Editing a minibinder against a hemerythrin-like protein

The target is a hemerythrin-like domain-containing protein from Planctomycetales: MAIANTTSTVTVNAAFLKEIKDVNQDLWHIVAELREVTRNPYLVRSRRYQFVGMLEDLRDHLALHFALEEAYGYFDEPLKVDPRLSSRAKFLRSQHRELYLVACDLIDHAMQLHDGHNVRALARRLVAEYADFDTRLRRHEQAENELIQQEWDEDIGVGD

Starting binder: SSSSISLKEALQELKKKGVIKRAIDKALSRGSISLEEIVEMLKEKARKDNSPASRKVLEFLERR

Predicted starting complex, target first:
Amino acid sequence: MAIANTTSTVTVNAAFLKEIKDVNQDLWHIVAELREVTRNPYLVRSRRYQFVGMLEDLRDHLALHFALEEAYGYFDEPLKVDPRLSSRAKFLRSQHRELYLVACDLIDHAMQLHDGHNVRALARRLVAEYADFDTRLRRHEQAENELIQQEWDEDIGVGD
Amino acid sequence: SSSSISLKEALQELKKKGVIKRAIDKALSRGSISLEEIVEMLKEKARKDNSPASRKVLEFLERR
Repeated sequence: MAIANTTSTVTVNAAFLKEIKDVNQDLWHIVAELREVTRNPYLVRSRRYQFVGMLEDLRDHLALHFALEEAYGYFDEPLKVDPRLSSRAKFLRSQHRELYLVACDLIDHAMQLHDGHNVRALARRLVAEYADFDTRLRRHEQAENELIQQEWDEDIGVGD
Repeated sequence: SSSSISLKEALQELKKKGVIKRAIDKALSRGSISLEEIVEMLKEKARKDNSPASRKVLEFLERR
């Protein structure tokens, strides 16, 4: 008889998550530069090869960032776990793949700038799509920072 | 200690050498979007590269 596990406990290692965020500053530099380029759809059109390259850098840095977090910041094994923190951790972990796939979609869409058709409309669409991604990524990171802080408040080891 | 290169600097070097991209591409070519598999491919490529930057990144990835 197979045992179906429909409930898993997810915990975070606050120290590892913080370390990963602290060392991956290139991701935030790339996000900020993309934010500047997408303030003006003309820049997206006029710098289309550079823009695609920036999105590829974003995808690669994001993949590394989330892969490290999944491997070393989140755990499936039960320990002493607050159910509310476990639900938040599980939700946040699930967002990594979603955000990564959005970054991949942005690249695919931006490559269409090479076709020369409807480039003004495409550029405006890319601006909107990137702004949505940027907002979702920042909310995700903020929620992870809040989880790190709450974990430290409940774990007296914060003074290490 | 090898404090002359930080983890951040090591990751930047592996990015410039294409190690990170090759690991991601390898995992994706196998039809996986698993971030765990990306980490395993990164370990594989870093071991093959065996530069000081790669050893710094492996030190981080393997201490856990």

All structures here are computed, and each edit's effect is inferred from the predicted interface rather than measured.

Mutant 1. If you try leucine 42 to tryptophan in the binder's third helix, what predicted binding outcome would you anticipate? Result: A decline. Neither version settles into a reliable position on the target, so contacts cannot explain it. The starting sequence remains the working design.

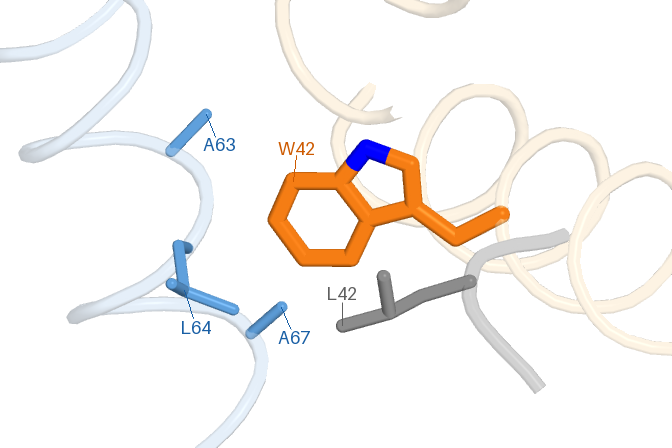
Binder leucine 42 to tryptophan, old side chain gray and new orange, with target Ala63, Leu64 and Ala67 in blue. In every panel, a dashed line is a polar contact in that particular model; a bond that most other predictions lack is treated as absent in the text.

Mutant 2. Characterise the predicted binding outcome of arginine 64 to valine at the binder's tip. Result: Essentially unchanged binding. Removing this charge leaves the binder's placement uncertain, and the edit is not kept.

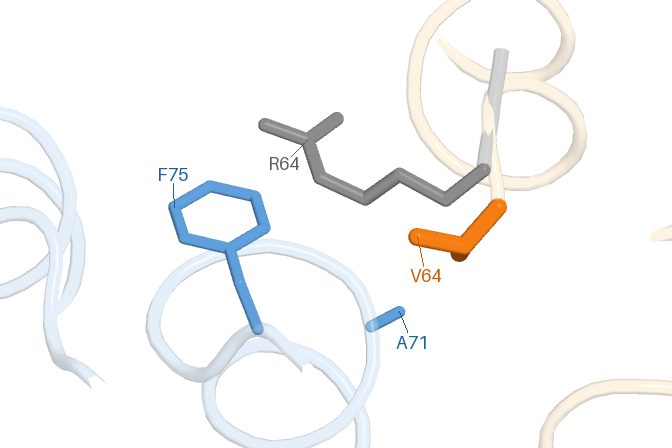
Arginine 64 to valine, with target Ala71 and Phe75, the old binder overlaid on the new pose.

Mutant 3. Summarise the predicted binding consequence of leucine 35 to phenylalanine with leucine 61 to methionine. Result: Greatly enhanced binding. A well-defined complex appears. In the binder's third helix, Phe35 lies against target Phe66, Ala67, Glu70, His96, Arg97 and Tyr100; in its fourth, Met61 meets target Tyr72. A broad ring plausibly suits that partly aromatic patch, though neither edit is tested alone. Both enter the working design.

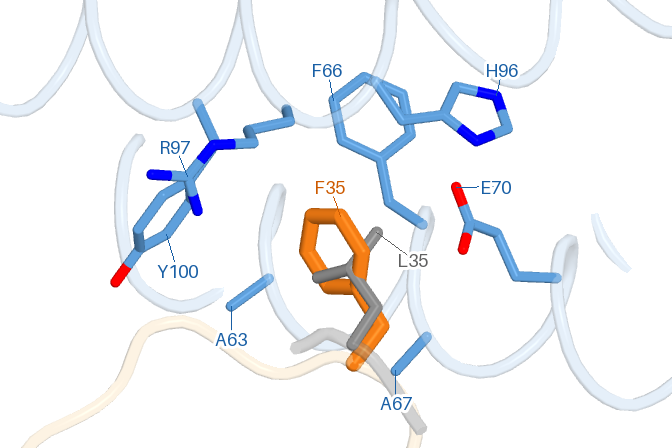
Leucine 35 to phenylalanine, with target Phe66, Ala67, Glu70, His96, Arg97 and Tyr100.

Mutant 4. Where does lysine 21 to methionine, in the binder's second helix, stand against the working design in predicted binding? Result: Behind it. Lys21 forms a salt bridge with target Asp60 despite the nearby positive charge of target Arg59. Methionine only touches Asp60, so the lost attraction probably outweighs any relief from repulsion. Lysine stays.

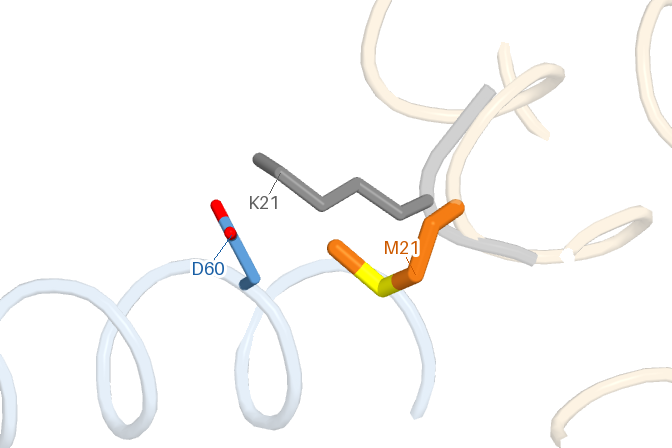
Lysine 21 to methionine, with target Asp60.

Mutant 5. Pick the word for predicted binding after isoleucine 33 to valine in a binder loop: stronger or weaker? Result: Neither; about equal. Isoleucine reaches target Tyr100 and Leu101, the shorter valine only Tyr100, suggesting that the Leu101 contact adds little. The working design retains isoleucine.

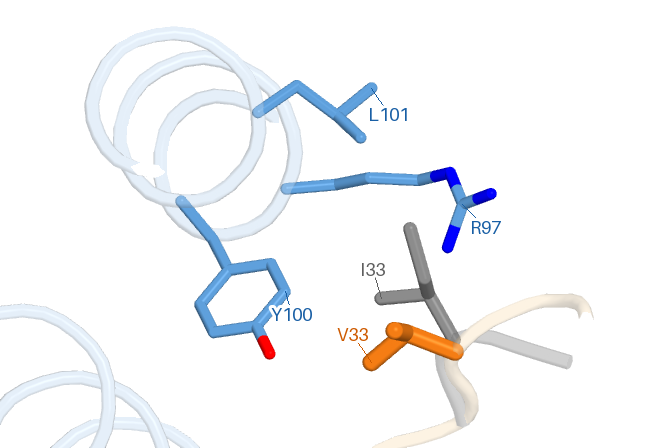
Isoleucine 33 to valine, with target Arg97, Tyr100 and Leu101.

Mutant 6. Does phenylalanine 35 to tyrosine with arginine 63 to methionine give better predicted affinity than the working design has? Result: No, far poorer. Tyr35 hydrogen-bonds to the backbone of target His96 but loses Arg97 and Tyr100. Near the binder's end, Met63 gives up arginine's salt bridge with target Glu19 and its contact with Phe16. Binder Val39 and Phe60 also lose target Ala71 and Glu19, respectively. Either edit could be responsible, and both are dropped.

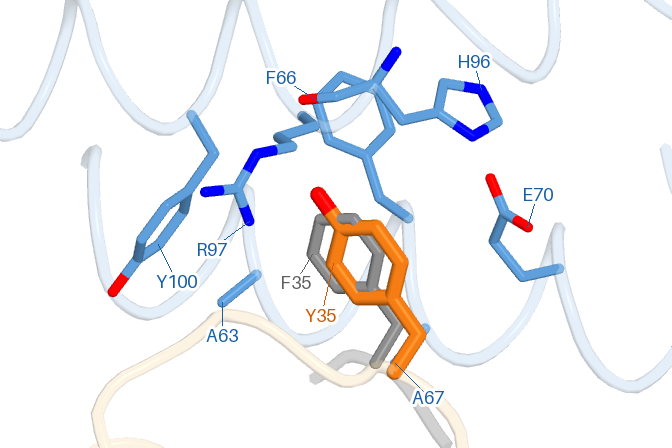
Phenylalanine 35 to tyrosine, with target Phe66, His96, Arg97 and Tyr100.

Mutant 7. If you try lysine 15 to tyrosine in the binder's first helix, what predicted outcome would you anticipate? Result: A large improvement. Lysine touches target His61 and forms a salt bridge with Asp26. Tyrosine gives up that bridge but rests on both His61 and Leu64. Covering this surface with a ring is apparently worth more than the charge pair. Tyr15 joins the working design.

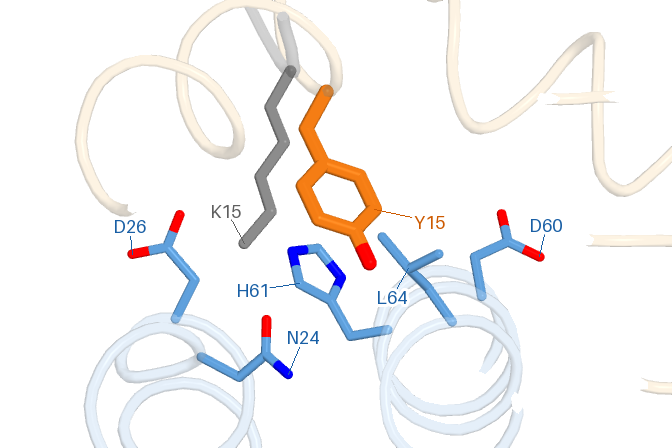
Lysine 15 to tyrosine, with target Asp26, His61 and Leu64.

Mutant 8. Characterise the predicted binding outcome of lysine 21 to threonine with leucine 42 to asparagine. Result: Severely impaired binding. The binder no longer docks reliably. Threonine cannot reproduce lysine's salt bridge with target Asp60. Binder Leu42 only grazes target Leu64, so a polar replacement might instead disturb the binder's own core. Neither edit is kept.

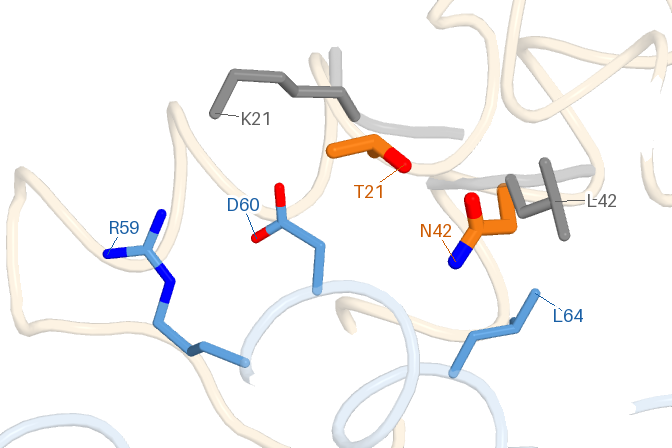
Lysine 21 to threonine and leucine 42 to asparagine, overlaid on the earlier pose, with target Arg59, Asp60 and Leu64.

Mutant 9. Summarise the predicted binding consequence of leucine 28 to tryptophan with phenylalanine 35 to arginine. Result: Sharply reduced binding. No dependable complex emerges. Leu28, in the binder's second helix, merely brushes target Tyr100, whereas Phe35 is extensively packed. Replacing that ring with a positive charge near target Arg97 is a plausible cause, but the bulky tryptophan may contribute. Both are discarded.

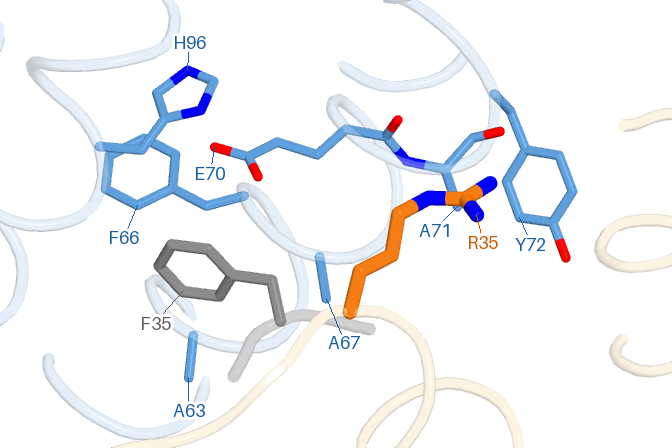
Phenylalanine 35 to arginine, overlaid on the earlier pose, with target Phe66, Ala67, Glu70 and His96.

Mutant 10. Where does tyrosine 15 to leucine with phenylalanine 35 to methionine stand against the working design in predicted binding? Result: Far behind it. Leu15 still touches target His61 and Leu64, but Met35 holds only Phe66, Glu70 and Tyr100, losing Ala67, His96 and Arg97. Binder Lys8, Gln12 and Lys21 lose their links to target Gln25, Asp26 and Asp60, respectively. New contacts from binder Leu11 and Ile38 do not compensate. Hydrophobicity alone seems unable to replace both rings, which stay.

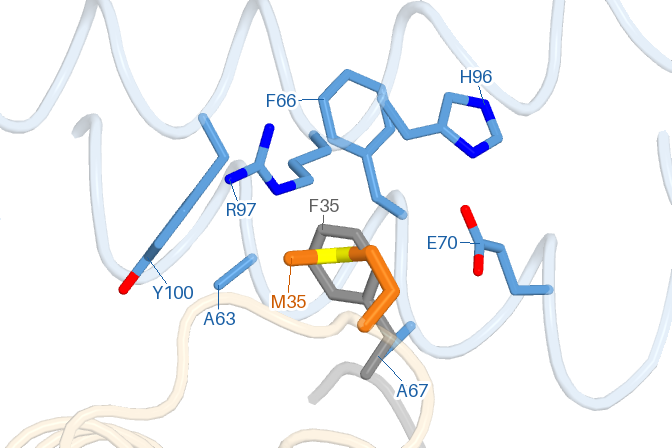
Phenylalanine 35 to methionine, with target Phe66, Ala67, Glu70, His96, Arg97 and Tyr100.

Mutant 11. Pick the word for predicted binding after leucine 42 to lysine with phenylalanine 60 to leucine: stronger or weaker? Result: Much weaker. The binder's placement becomes uncertain. Phe60, in its fourth helix, spans target Glu19, Ile20 and Tyr72, which the smaller leucine may not manage. Lys42 also puts a charge where a hydrophobic residue stood. The effects cannot be separated, and neither edit is retained.

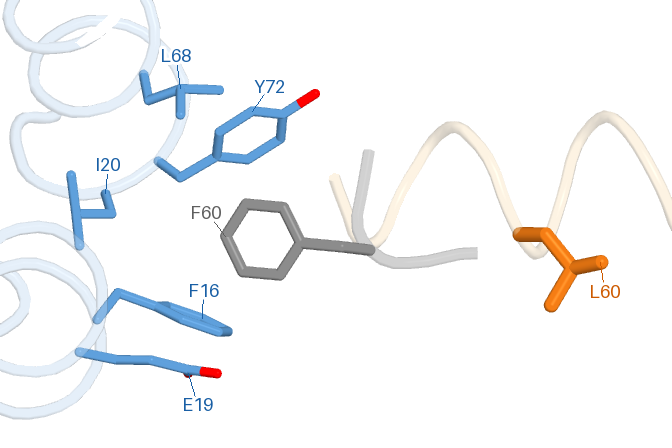
Phenylalanine 60 to leucine, overlaid on the earlier pose, with target Glu19, Ile20 and Tyr72.

Mutant 12. Does leucine 11 to asparagine with phenylalanine 35 to tyrosine give better predicted affinity than the working design has? Result: No, far poorer. The model finds no convincing placement. Asparagine removes the hydrophobic side chain that binder helix one sets against target Val23, while tyrosine adds a hydroxyl to the closely packed ring. Tyr35 again accompanies a large decline, though never alone. Both edits are dropped.

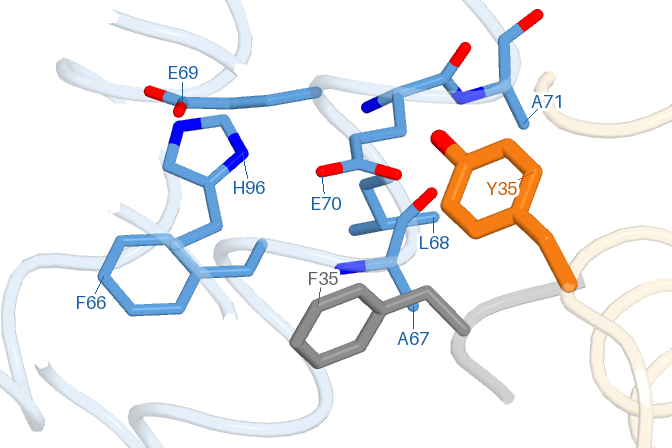
Phenylalanine 35 to tyrosine, overlaid on the earlier pose, with target Phe66, Ala67, Glu70 and His96.

Mutant 13. If you try serine 32 to proline with valine 39 to alanine, what predicted outcome would you anticipate? Result: An improvement. Binder loop position 32 has no lasting target contact either way. In the third helix, valine rests on target Ala67, while alanine only skims Ala67 and Ala71. Binder Leu11 now reaches target Leu64 and Leu68, and binder Lys21 lies against target Asp60. Alanine may allow closer seating, or proline may stiffen the loop. Both enter the working design.

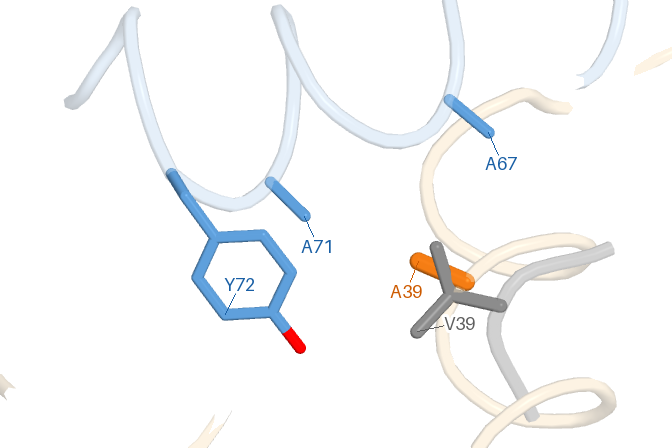
Valine 39 to alanine, with target Ala67, Ala71 and Tyr72.

Mutant 14. Characterise the predicted binding outcome of tyrosine 15 to lysine with alanine 39 to isoleucine. Result: Greatly impaired binding. Tyr15 by now hydrogen-bonds to target Asp57 and covers Asp60 and His61; lysine instead pairs with Asp26 and hydrogen-bonds to His61. Ile39 touches target Ala67, Leu68, Ala71 and Tyr72, yet binder Leu11 loses target Leu64 and Leu68, and binder Gln12 loses its hydrogen bond to target Asp26. Isoleucine's added contacts do not offset the losses, and both edits are dropped.

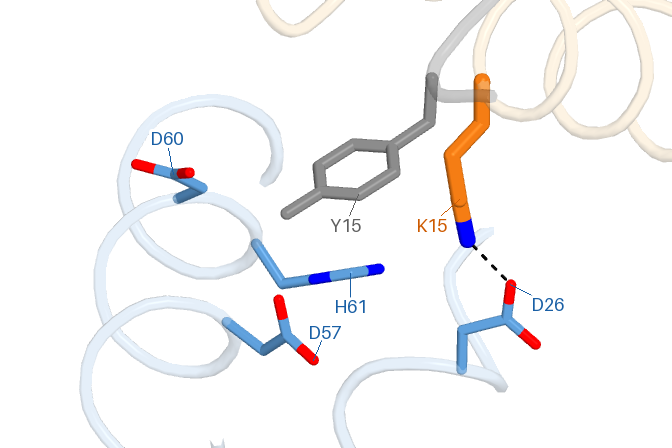
Tyrosine 15 to lysine, with target Asp26, Asp57, Asp60 and His61.

Mutant 15. Summarise the predicted binding consequence of isoleucine 20 to asparagine with methionine 61 to glutamine. Result: Greatly reduced binding. The complex loses its defined arrangement. Ile20, in the binder's second helix, normally meets target Leu64, and binder Met61 meets target Tyr72. Polar amides probably suit these hydrophobic contacts poorly, though either could dominate. Neither is kept.

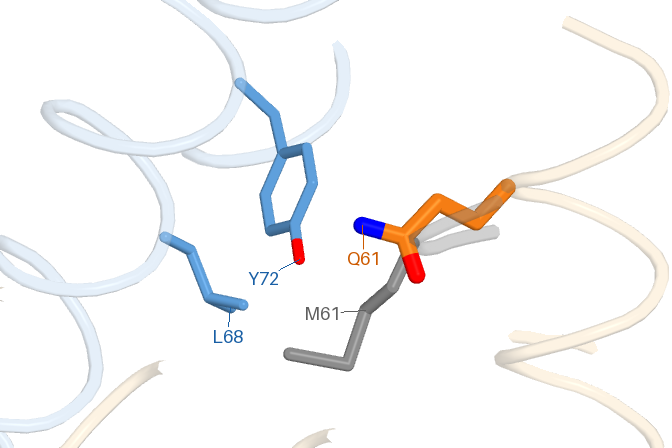
Methionine 61 to glutamine, overlaid on the earlier pose, with target Leu68 and Tyr72.

Mutant 16. Where does tyrosine 15 to lysine with methionine 61 to leucine stand against the working design in predicted binding? Result: Behind it. Leu61 keeps target Tyr72 and adds a backbone hydrogen bond to it, while binder Phe60 gains target Leu68. However, Lys15 again trades target Asp57 and Asp60 for Asp26, and binder Leu11 and Gln12 lose the same contacts as in mutant 14. That repetition, together with mutant 7, points toward the lysine. Neither edit is adopted.

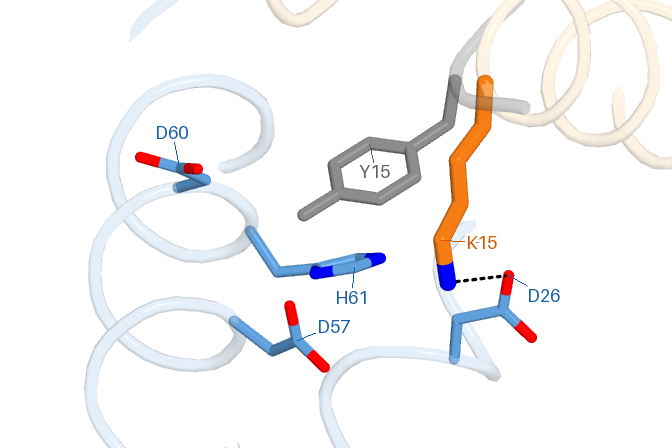
Tyrosine 15 to lysine, with target Asp26, Asp57, Asp60 and His61.

The best design overall is mutant 13, carrying Tyr15, Pro32, Phe35, Ala39 and Met61, with far better predicted binding than the start: SSSSISLKEALQELYKKGVIKRAIDKALSRGPISFEEIAEMLKEKARKDNSPASRKVLEFMERR

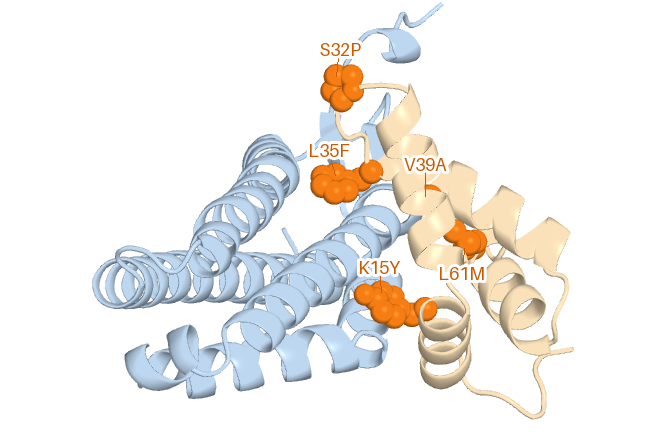
The final complex, target pale blue and binder pale orange, with side chains that differ from the start as orange spheres.

The predictions favor a binder that presents rings to three patches of this target: Tyr15 against target Asp57, Asp60 and His61; Phe35 against target Phe66, Ala67, Glu70, His96, Arg97 and Tyr100; and Phe60 against target Phe16, Glu19, Ile20 and Tyr72. Only Tyr15 is supported by an isolated edit. Around them, the models favor hydrophobic binder residues at 11 and 20 for target Leu64 and at 61 for target Tyr72, lysine at 21 beside target Asp60, and perhaps a small residue at 39 alongside Pro32. Binder Arg63, paired with target Glu19, also seems worth keeping, while position 33 accepts isoleucine or valine. The predictions argue against lysine at 15 and methionine at 21 and, less certainly, against replacing Phe35, Phe60 or Leu42 or making the hydrophobic contacts polar.